The target is a MoaF-like domain-containing protein from Actinomycetes.

Target sequence: MTGNGFAPPPQNDKIGGPSTTELAGTVIEYTYSTGNRYRMEFDPQTLTFHLLEGSAPPHTVTLPYRARLIRCELYLVTWIVKPGIHVTLLVDLAERLVHVSAMMPPNQWEFFDLGHISVVQLPEESHL

Starting nanobody, numbered sequentially along its chain: EVQLVESGGGLVQAGGSLRLSCVASGITIDDDLLAWYRQPPGNERDWVATIFFEFTNYADSVKGRFTVSRDNAKNTLYLQMNSLEPEDTATYYCWDYDYDIWGQGTLVTVSS

Folding the sequences together gives this model.
């Protein structure tokens, strides 16, 4: 806990820190408390998500992402659509949860929710 | 003020081709997530294709026949439709995810 003033972090550190592609080949399906149900498929450099049911029209999107292994079976996953619109997920395969913190279009509203994972398919090279 | 306008629809014989355009005004679509949908007569609106930068995705029913693209200089989204089938008959809509806006649609009729 800092006692005096607020200081911004140093600006010369490498961005993002160590990343991982360990999720490549993983498929999860999960449902947020809103009822929005997604399928998410990870490749090494991109992910593809499918909105299967929910308030928005169903659609499929592929986009680049970054991930960091936090601890065994727990990943921080993030992508940025453009300045002010971003998604961060904490993908907890052990507890079968997806935590989301996102700024969403239109008008950059906050989406902060917890999804329950109903399907996990792991990569063939993994015998988890 | 902000509009998406589709054009290029019409009557075409089965096996033919059409290119749809969606021109944006009042916004710039450069980095937006963009999609095409279609609504067959008497049915719900179905997803057709999505484009985000160089990444594209297609509904299974149109893979290999339809190609989505964009021209940022013209502020325009395109859908090239080849090998058209009567089941492709629908009103086609473009959607800009980032602004959550839709065009008014363009009708494609594919005769057998």
């Amino acid at each position: 806990m800092t006692g005096n003033g607020f200081a911004p972090p140093p600006q010369n550190d490498k961005i993002g820190g160590p990343s991982t592609t360990e999720l490549a080949g993983t498929v999860i399906e999960y449902t947020y408390s809103t009822g929005n149900r997604y399928r998410m498929e990870f490749d090494p450099q991109t992910l593809t998500f499918h909105l299967l049911e929910g308030s928005a029209p169903p659609h499929t999107v592929t986009l680049p992402y970054r991930a960091r292994l936090i601890r065994c079976e727990l990943y921080l996953v993030t992508w940025i659509v453009k300045p002010g619109i971003h998604v961060t997920l904490l993908v907890d395969l052990a507890e079968r949860l997806v935590h989301v913190s996102a700024m969403m279009p239109p008008n950059q509203w906050e989406f902060f929710d917890l999804g329950h994972i109903s399907v996990v398919q792991l990569p063939e090279e993994s015998h988890l | 003020e902000v509009q998406l306008v589709e054009s290029g629809g019409g009557l075409v014989q089965a096996g033919g081709s059409l290119r749809l355009s969606c021109v944006a005004s009042g916004i710039t679509i450069d980095d937006d997530l963009l999609a095409w949908y279609r609504q067959p007569p008497g049915n719900e609106r179905d997803w057709v294709a999505t484009i985000f930068f160089e990444f594209t995705n297609y509904a299974d029913s149109v893979k290999g026949r339809f190609t989505v693209s964009r021209d940022n200089a013209k502020n325009t989204l395109y859908l090239q439709m080849n090998s058209l089938e009567p089941e492709d008959t629908a009103t086609y809509y473009c959607w800009d995810y980032d602004y959550d806006i839709w065009g008014q649609g363009t009708l494609v009729t594919v005769s057998s």

Every structure and binding outcome here is a prediction drawn from a modeled interface, not a measurement.

The first design made D98E in the nanobody's CDR3, where Asp98 lay against the target's Lys82 and formed a salt bridge with it. Predicted affinity stayed about level with the starting design, which remained the current lead. Glutamate kept both interactions, although the pose shifted and the binder's Asp100 left the target's Pro106. Either acid apparently could reach the lysine.

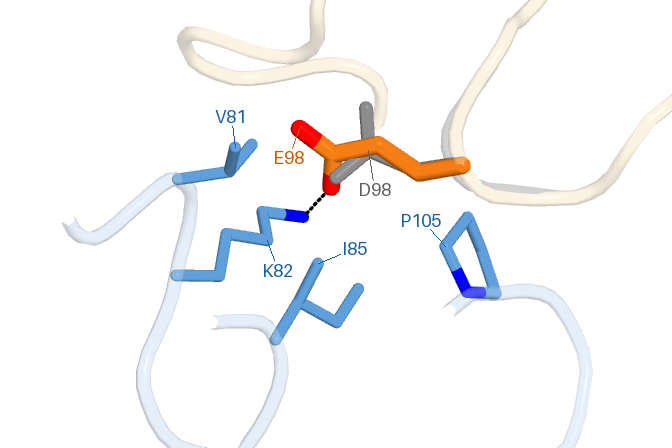
D98E near the target's Val81, Lys82, Ile85 and Pro105, with the old side chain in gray, the new one in orange and target residues in blue. Each close-up shows one of several predicted models, with close polar atoms joined by dashes; the text follows the consensus of the predictions, so the two can differ.

F55P changed a CDR2 residue whose ring rested on the target's Thr46, Thr62 and Pro64. Following this mutation, predicted binding was sharply reduced, and the complex could not be modeled reliably. Proline removes the aromatic surface and restricts the backbone, and either could have upset the loop.

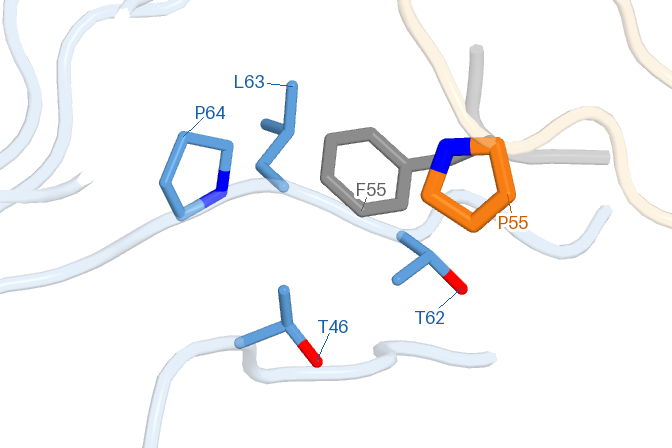
F55P beside the target's Thr46, Thr62, Leu63 and Pro64.

D100V replaced the CDR3 aspartate that touched the target's Pro106. Carrying it, the binder improved in predicted binding and became the current lead. Val100 met both Pro105 and Pro106, while the binder's Tyr37 and Trp95 gained packing against the target's Pro58 and Pro57, respectively. Proline rings offer a carboxylate no partner, so a small hydrophobic group probably suited them better.

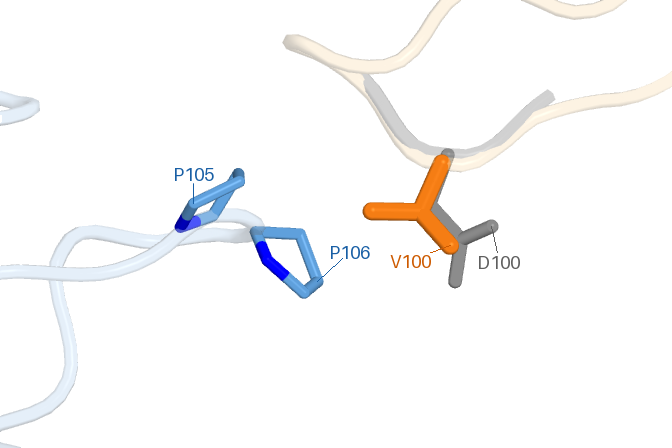
D100V beside the target's Pro105 and Pro106.

D98E was tried again with Val100 in place, where Asp98 touched the target's Lys82 and Ile85 and paired with the lysine's charge. Predicted affinity was essentially retained, and the lead stood. Glu98 reproduced these contacts, so its extra methylene seemed to add little.

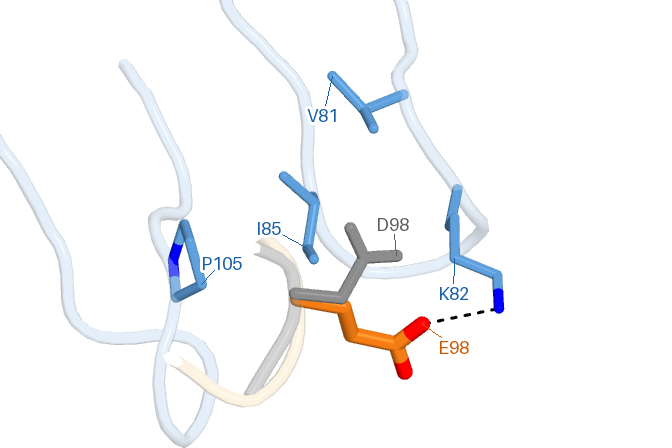
D98E among the target's Val81, Lys82, Ile85 and Pro105.

F52W enlarged a CDR2 ring that sat against the target's Leu63 and Val81. After the change, modeled binding was much weaker. Tryptophan kept those neighbors and also reached the target's Pro8 and Pro64. More contact did not mean a better fit, perhaps because the indole was too bulky to sit comfortably.

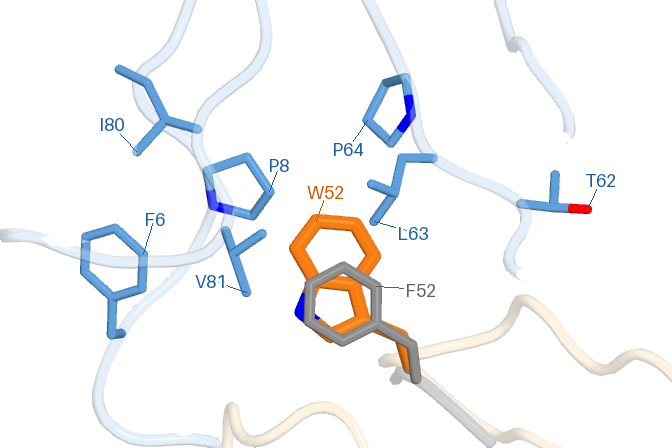
F52W with the target's Phe6, Pro8, Leu63, Pro64, Ile80 and Val81.

E54I altered a CDR2 glutamate that had no lasting contact with the target. With it, the binder was impaired in predicted binding relative to the current lead. Ile54 found no partner either, and the packing that the binder's Tyr37 and Trp95 had gained with D100V disappeared. The effect was presumably indirect, possibly through a β-branched residue changing the shape of the loop.

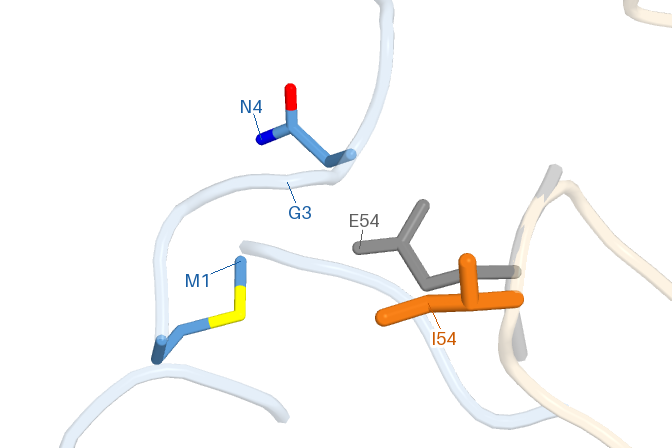
E54I with the target's Met1, Gly3 and Asn4.

L33M exchanged the CDR1 leucine lying against the target's Val61. Predicted affinity fell far below that of the current lead. Methionine still touched Val61, so the contacts did not explain the drop. A long, flexible chain may fill this space less well than a compact, branched one.

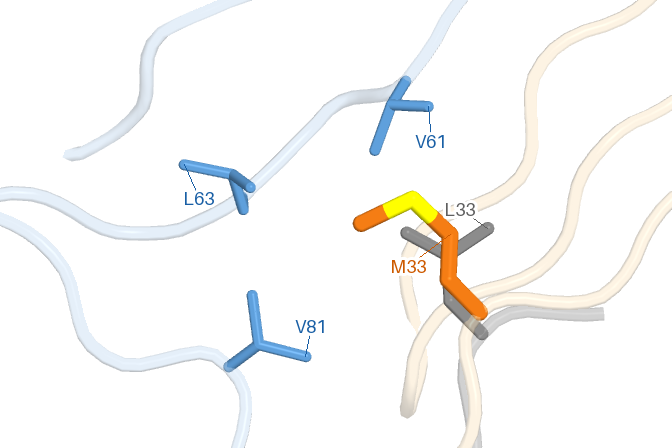
L33M near the target's Val61, Leu63 and Val81.

F53R replaced a CDR2 phenylalanine that did not consistently engage the target. Following this mutation, predicted binding was enhanced, and the design became the current lead. Arg53 only grazed the target's Pro64, Ile80 and Val81, and the binder's Trp95 lost the target's Pro57. Such faint contacts hardly accounted for the gain, though a polar residue may suit this peripheral position better than an unused hydrophobic ring.

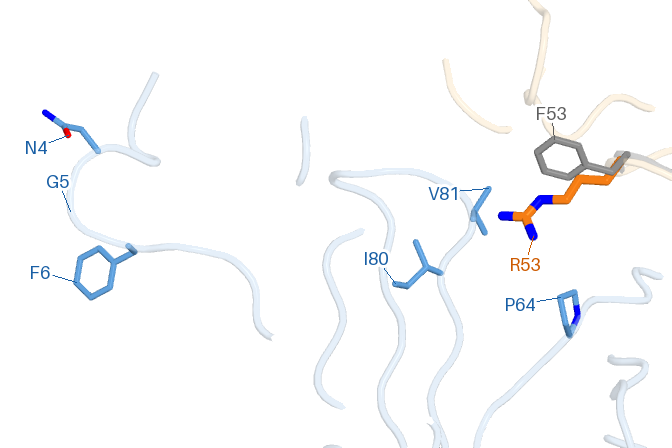
F53R near the target's Phe6, Pro64, Ile80 and Val81.

V100F put a ring in place of the valine nestled against the target's Pro105 and Pro106. Carrying it, the binder was predicted to bind less well than the current lead. Phe100 touched the same prolines, but other binder residues rearranged: Tyr97 traded the target's Pro105 for His59, Trp95 lost His59, and Phe52 picked up Pro64. The larger side chain probably crowded its CDR3 neighbors.

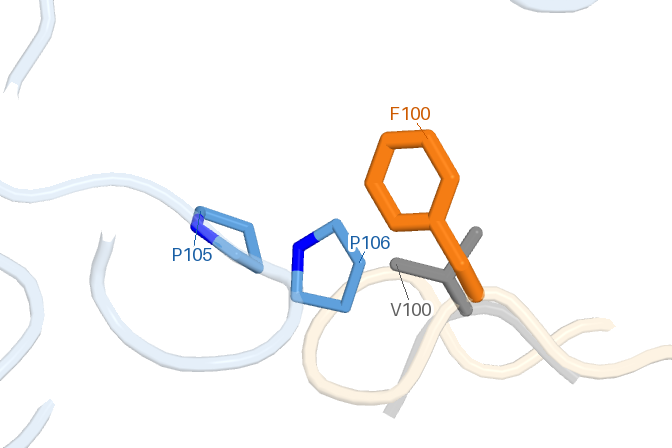
V100F beside the target's Pro105 and Pro106.

F52Y added a hydroxyl to the ring contacting the target's Leu63 and Val81. Computed affinity was about the same, so the lead did not change. Tyr52 preserved the packing and hydrogen-bonded to the target backbone at Ile80 and Val81. These bonds may only have repaid the cost of taking the hydroxyl out of water.

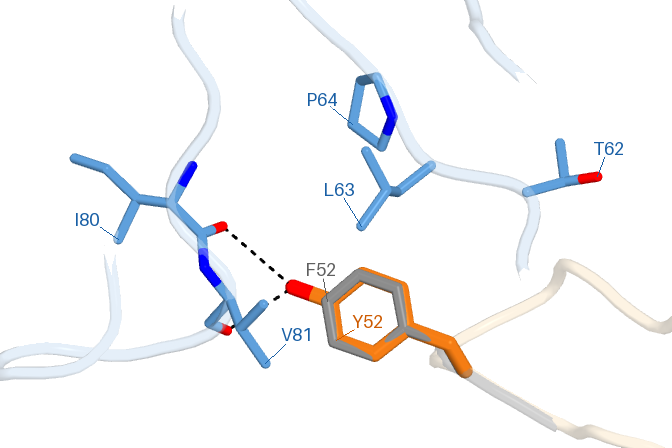
F52Y with the target's Leu63, Pro64, Ile80 and Val81.

The next design combined D32N/L33V/F52Y/D98E. In the lead, Asp32 and Asp98 formed salt bridges with the target's Lys82, Asp98 also touched Ile85, Leu33 met Val61, and Phe52 met Leu63 and Val81. Following these mutations, predicted binding was enhanced, and all four were carried into the new lead.

Asn32 gave up its salt bridge, while Val33, Tyr52 and Glu98 kept their predecessors' contacts and Tyr52 bonded to the backbone of the target's Val81. The binder's Thr50 and Trp95 also settled against the target's Thr60 and Pro57, respectively. F52Y and D98E had each been neutral alone, which hinted at the CDR1 changes or a cooperative effect, but no single mutation could be credited.

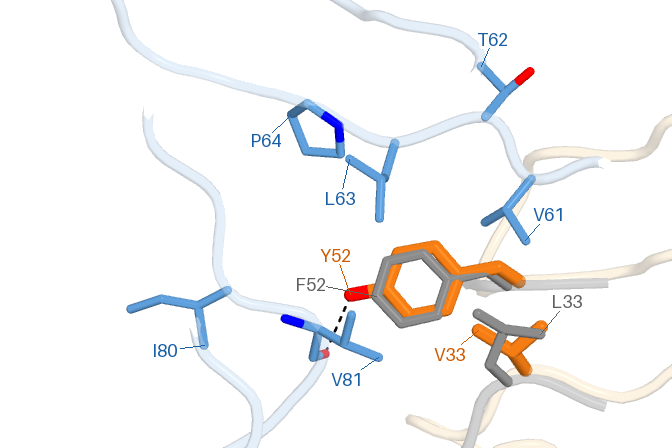
F52Y and L33V among the target's Val61, Leu63, Ile80 and Val81.

Y52K/R53L/F55L/W95F changed three CDR2 residues and one in CDR3. Tyr52 had engaged the target's Leu63 and Val81, Arg53 had brushed Val81, Phe55 had covered Thr46 and Thr62 through Pro64, and Trp95 had met Pro57 and His59. With this set, the binder was severely impaired in predicted binding and had no dependable docked structure. Losing so much aromatic surface while placing a charge beside hydrophobic residues was a plausible cause, though the effects could not be separated.

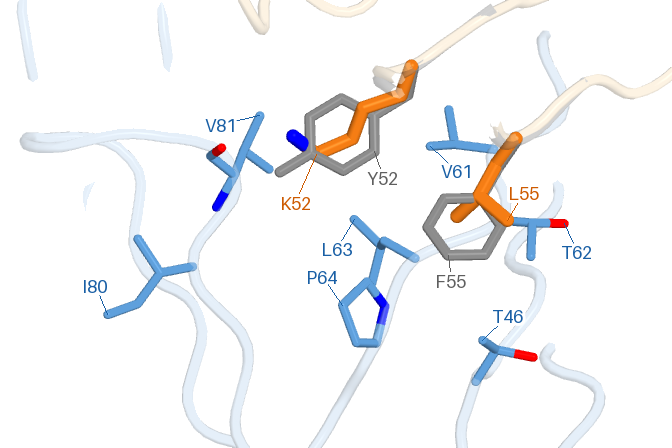
Y52K and F55L, overlaid on the lead's pose, with the target's Thr46, Leu63, Pro64 and Val81.

N57Y replaced a CDR2 asparagine that lay against the target's Thr60 and hydrogen-bonded to Thr62. Predicted affinity was greatly diminished, and the modeled placement was uncertain. Tyrosine was probably too large to reproduce the amide's close polar contact with this target strand.

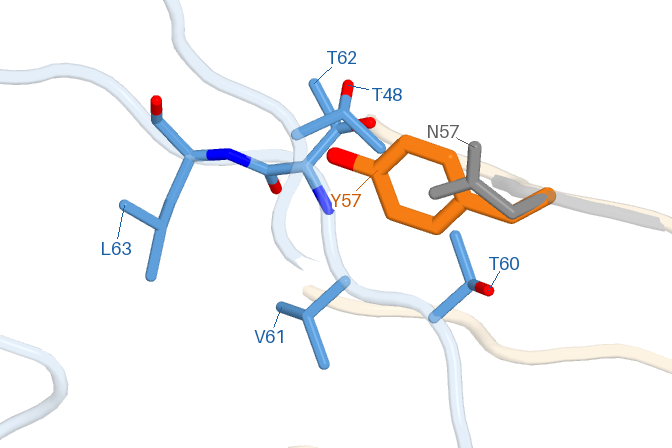
N57Y, overlaid on the lead's pose, beside the target's Thr48, Thr60 and Thr62.

I29L/N32D/E98D/V100N involved two CDR1 residues with no regular target contact, along with Glu98, at the target's Lys82 and Ile85, and Val100, at Pro105 and Pro106. Following these mutations, predicted binding was reduced. Leu29 stayed off the target, Asp32 regained its salt bridge to Lys82, and Asp98 kept the glutamate's contacts, but Asn100 touched only Pro106. A polar residue at 100 was a reasonable suspect given D100V, although it was not tested alone here. Restoring the salt bridge did not rescue the design.

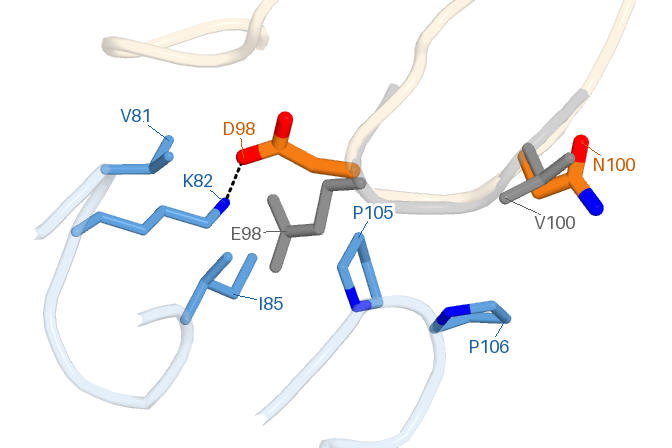
E98D and V100N near the target's Lys82, Ile85, Pro105 and Pro106.

N57V put a nonpolar group in place of the amide that met the target's Thr60 and bonded to Thr62. Carrying it, the binder fell far behind the current lead in predicted binding. Val57 still touched Thr60 but made no hydrogen bond, and the binder's Tyr37 and Thr50 lost their packing against the target's Pro58 and Thr60, respectively. The asparagine's bond may have helped align the wider interface.

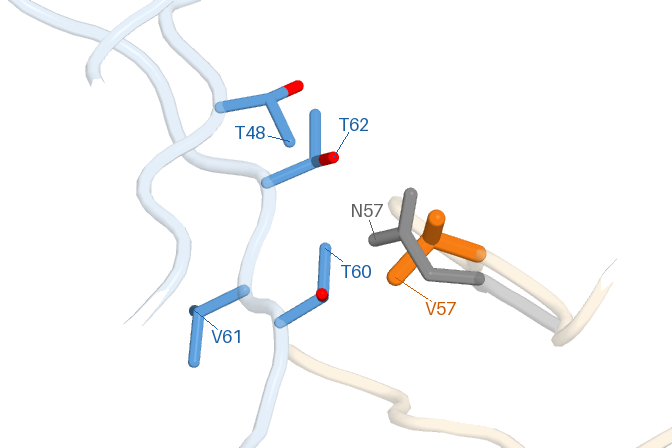
N57V beside the target's Thr48, Thr60, Val61 and Thr62.

N57A trimmed the same asparagine, the partner of the target's Thr60 and Thr62, to a methyl group. Expected affinity dropped steeply, and no trustworthy binding mode emerged. With large, medium and small replacements all faring badly, bulk alone was an unlikely explanation. The loss of the amide was what they shared.

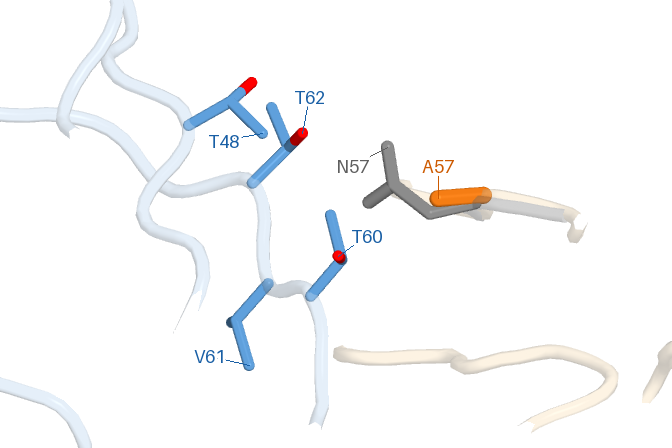
N57A, overlaid on the lead's pose, beside the target's Thr48, Thr60 and Thr62.

Y52M/F55Y/Y97H/Y99D altered four aromatic residues. Tyr52 had met the target's Leu63 and Val81, Phe55 its Thr46 and Thr62 through Pro64, Tyr97 its His59 and Pro105, and Tyr99 had skimmed Pro106. After these changes, predicted binding was heavily reduced.

Met52 added the target's Val61 but lost the backbone bond to Val81, Tyr55 lost Leu63, His97 lost Pro105, and Asp99 had no stable partner. The binder's Glu98 also left Lys82 for Pro105. New bonds from the binder's Arg53 and Asn57 to the target backbone, at Ile80 and Thr62 respectively, evidently did not compensate. The damage may have been spread over several positions.

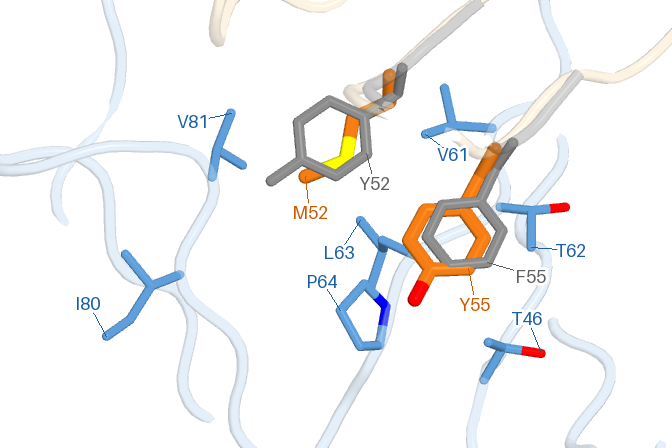
Y52M and F55Y among the target's Thr46, Val61, Leu63, Pro64 and Val81.

Y97R replaced the CDR3 tyrosine that spanned the target's His59 and Pro105. Carrying it, the binder was roughly unchanged in predicted binding, and the lead was kept. Arg97 touched only His59, and the binder's Glu98 lost its salt bridge to the target's Lys82. This suggested that neither lost interaction was essential.

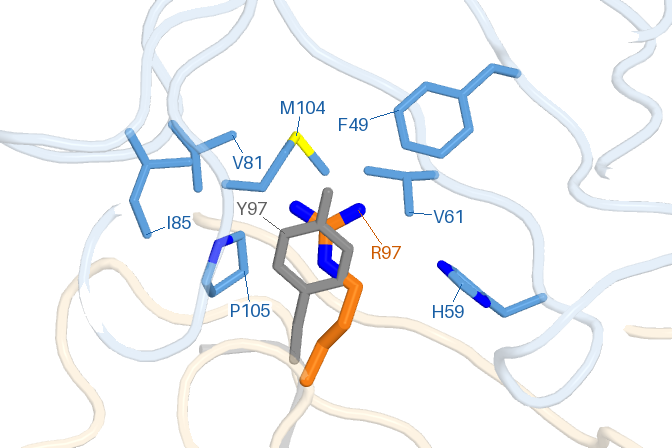
Y97R near the target's Phe49, His59, Met104 and Pro105.

D31W/T50L/W95V/E98W touched all three CDRs. Asp31 had lightly contacted the target's Val81 and Lys82, Thr50 had bonded to the backbone of Thr60, Trp95 had rested on Pro57 and His59, and Glu98 had engaged Lys82 and Ile85. Predicted affinity was far lower, and the model gave no credible complex. Removing a hydrogen-bonding hydroxyl, shrinking Trp95 and swapping acids for bulky rings near the lysine could each have contributed.

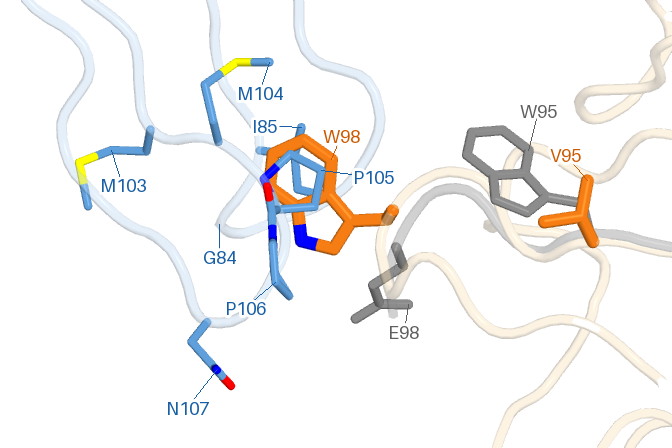
E98W and W95V, overlaid on the lead's pose, near the target's Ile85, Met104, Pro105 and Pro106.

The best design overall carried D32N/L33V/F52Y/F53R/D98E/D100V. It was predicted to bind far better than the starting nanobody, with a confidently modeled interface.

Its sequence: EVQLVESGGGLVQAGGSLRLSCVASGITIDDNVLAWYRQPPGNERDWVATIYREFTNYADSVKGRFTVSRDNAKNTLYLQMNSLEPEDTATYYCWDYEYVIWGQGTLVTVSS

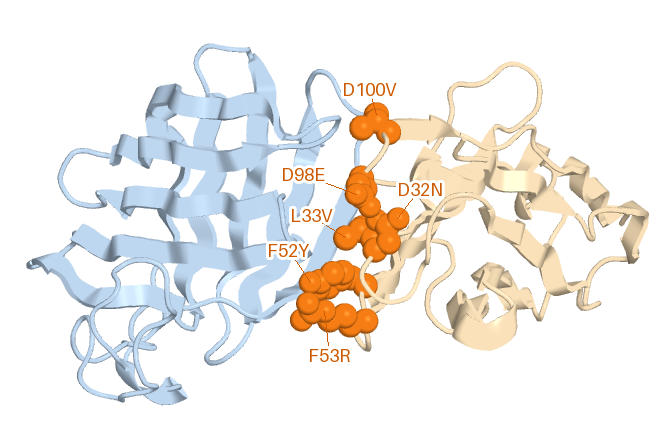
The whole final complex, with the target in pale blue, the binder in pale orange and side chains that differ from the start as orange spheres.

The predictions favor a binder that follows the target's surface from Pro57 to Pro64 with closely fitted side chains. The binder's Asn57, bonded to the target's Thr62, tolerated none of the replacements tried. Phe55 is best kept over the target's Thr46 and Thr62 through Pro64. Position 52 suits phenylalanine or tyrosine against the target's Leu63 and Val81, and position 33 a branched residue, leucine or valine, against Val61. The binder's Tyr37, Trp47, Thr50, Trp95 and Trp102 cover the target's Pro57 to Thr60, although none was tested alone.

At the edges, the models favor a small hydrophobic residue at binder position 100 for the target's Pro105 and Pro106, arginine over phenylalanine at 53, and glutamate over isoleucine at 54. Position 97 accepts tyrosine or arginine, and 98 accepts either acid, while salt bridges to the target's Lys82 appear to matter less than a snug fit. The changes they advise against are proline at 55, methionine at 33, oversized rings at 52 or 100, loss of the amide at 57, and removal of several interface aromatics at once.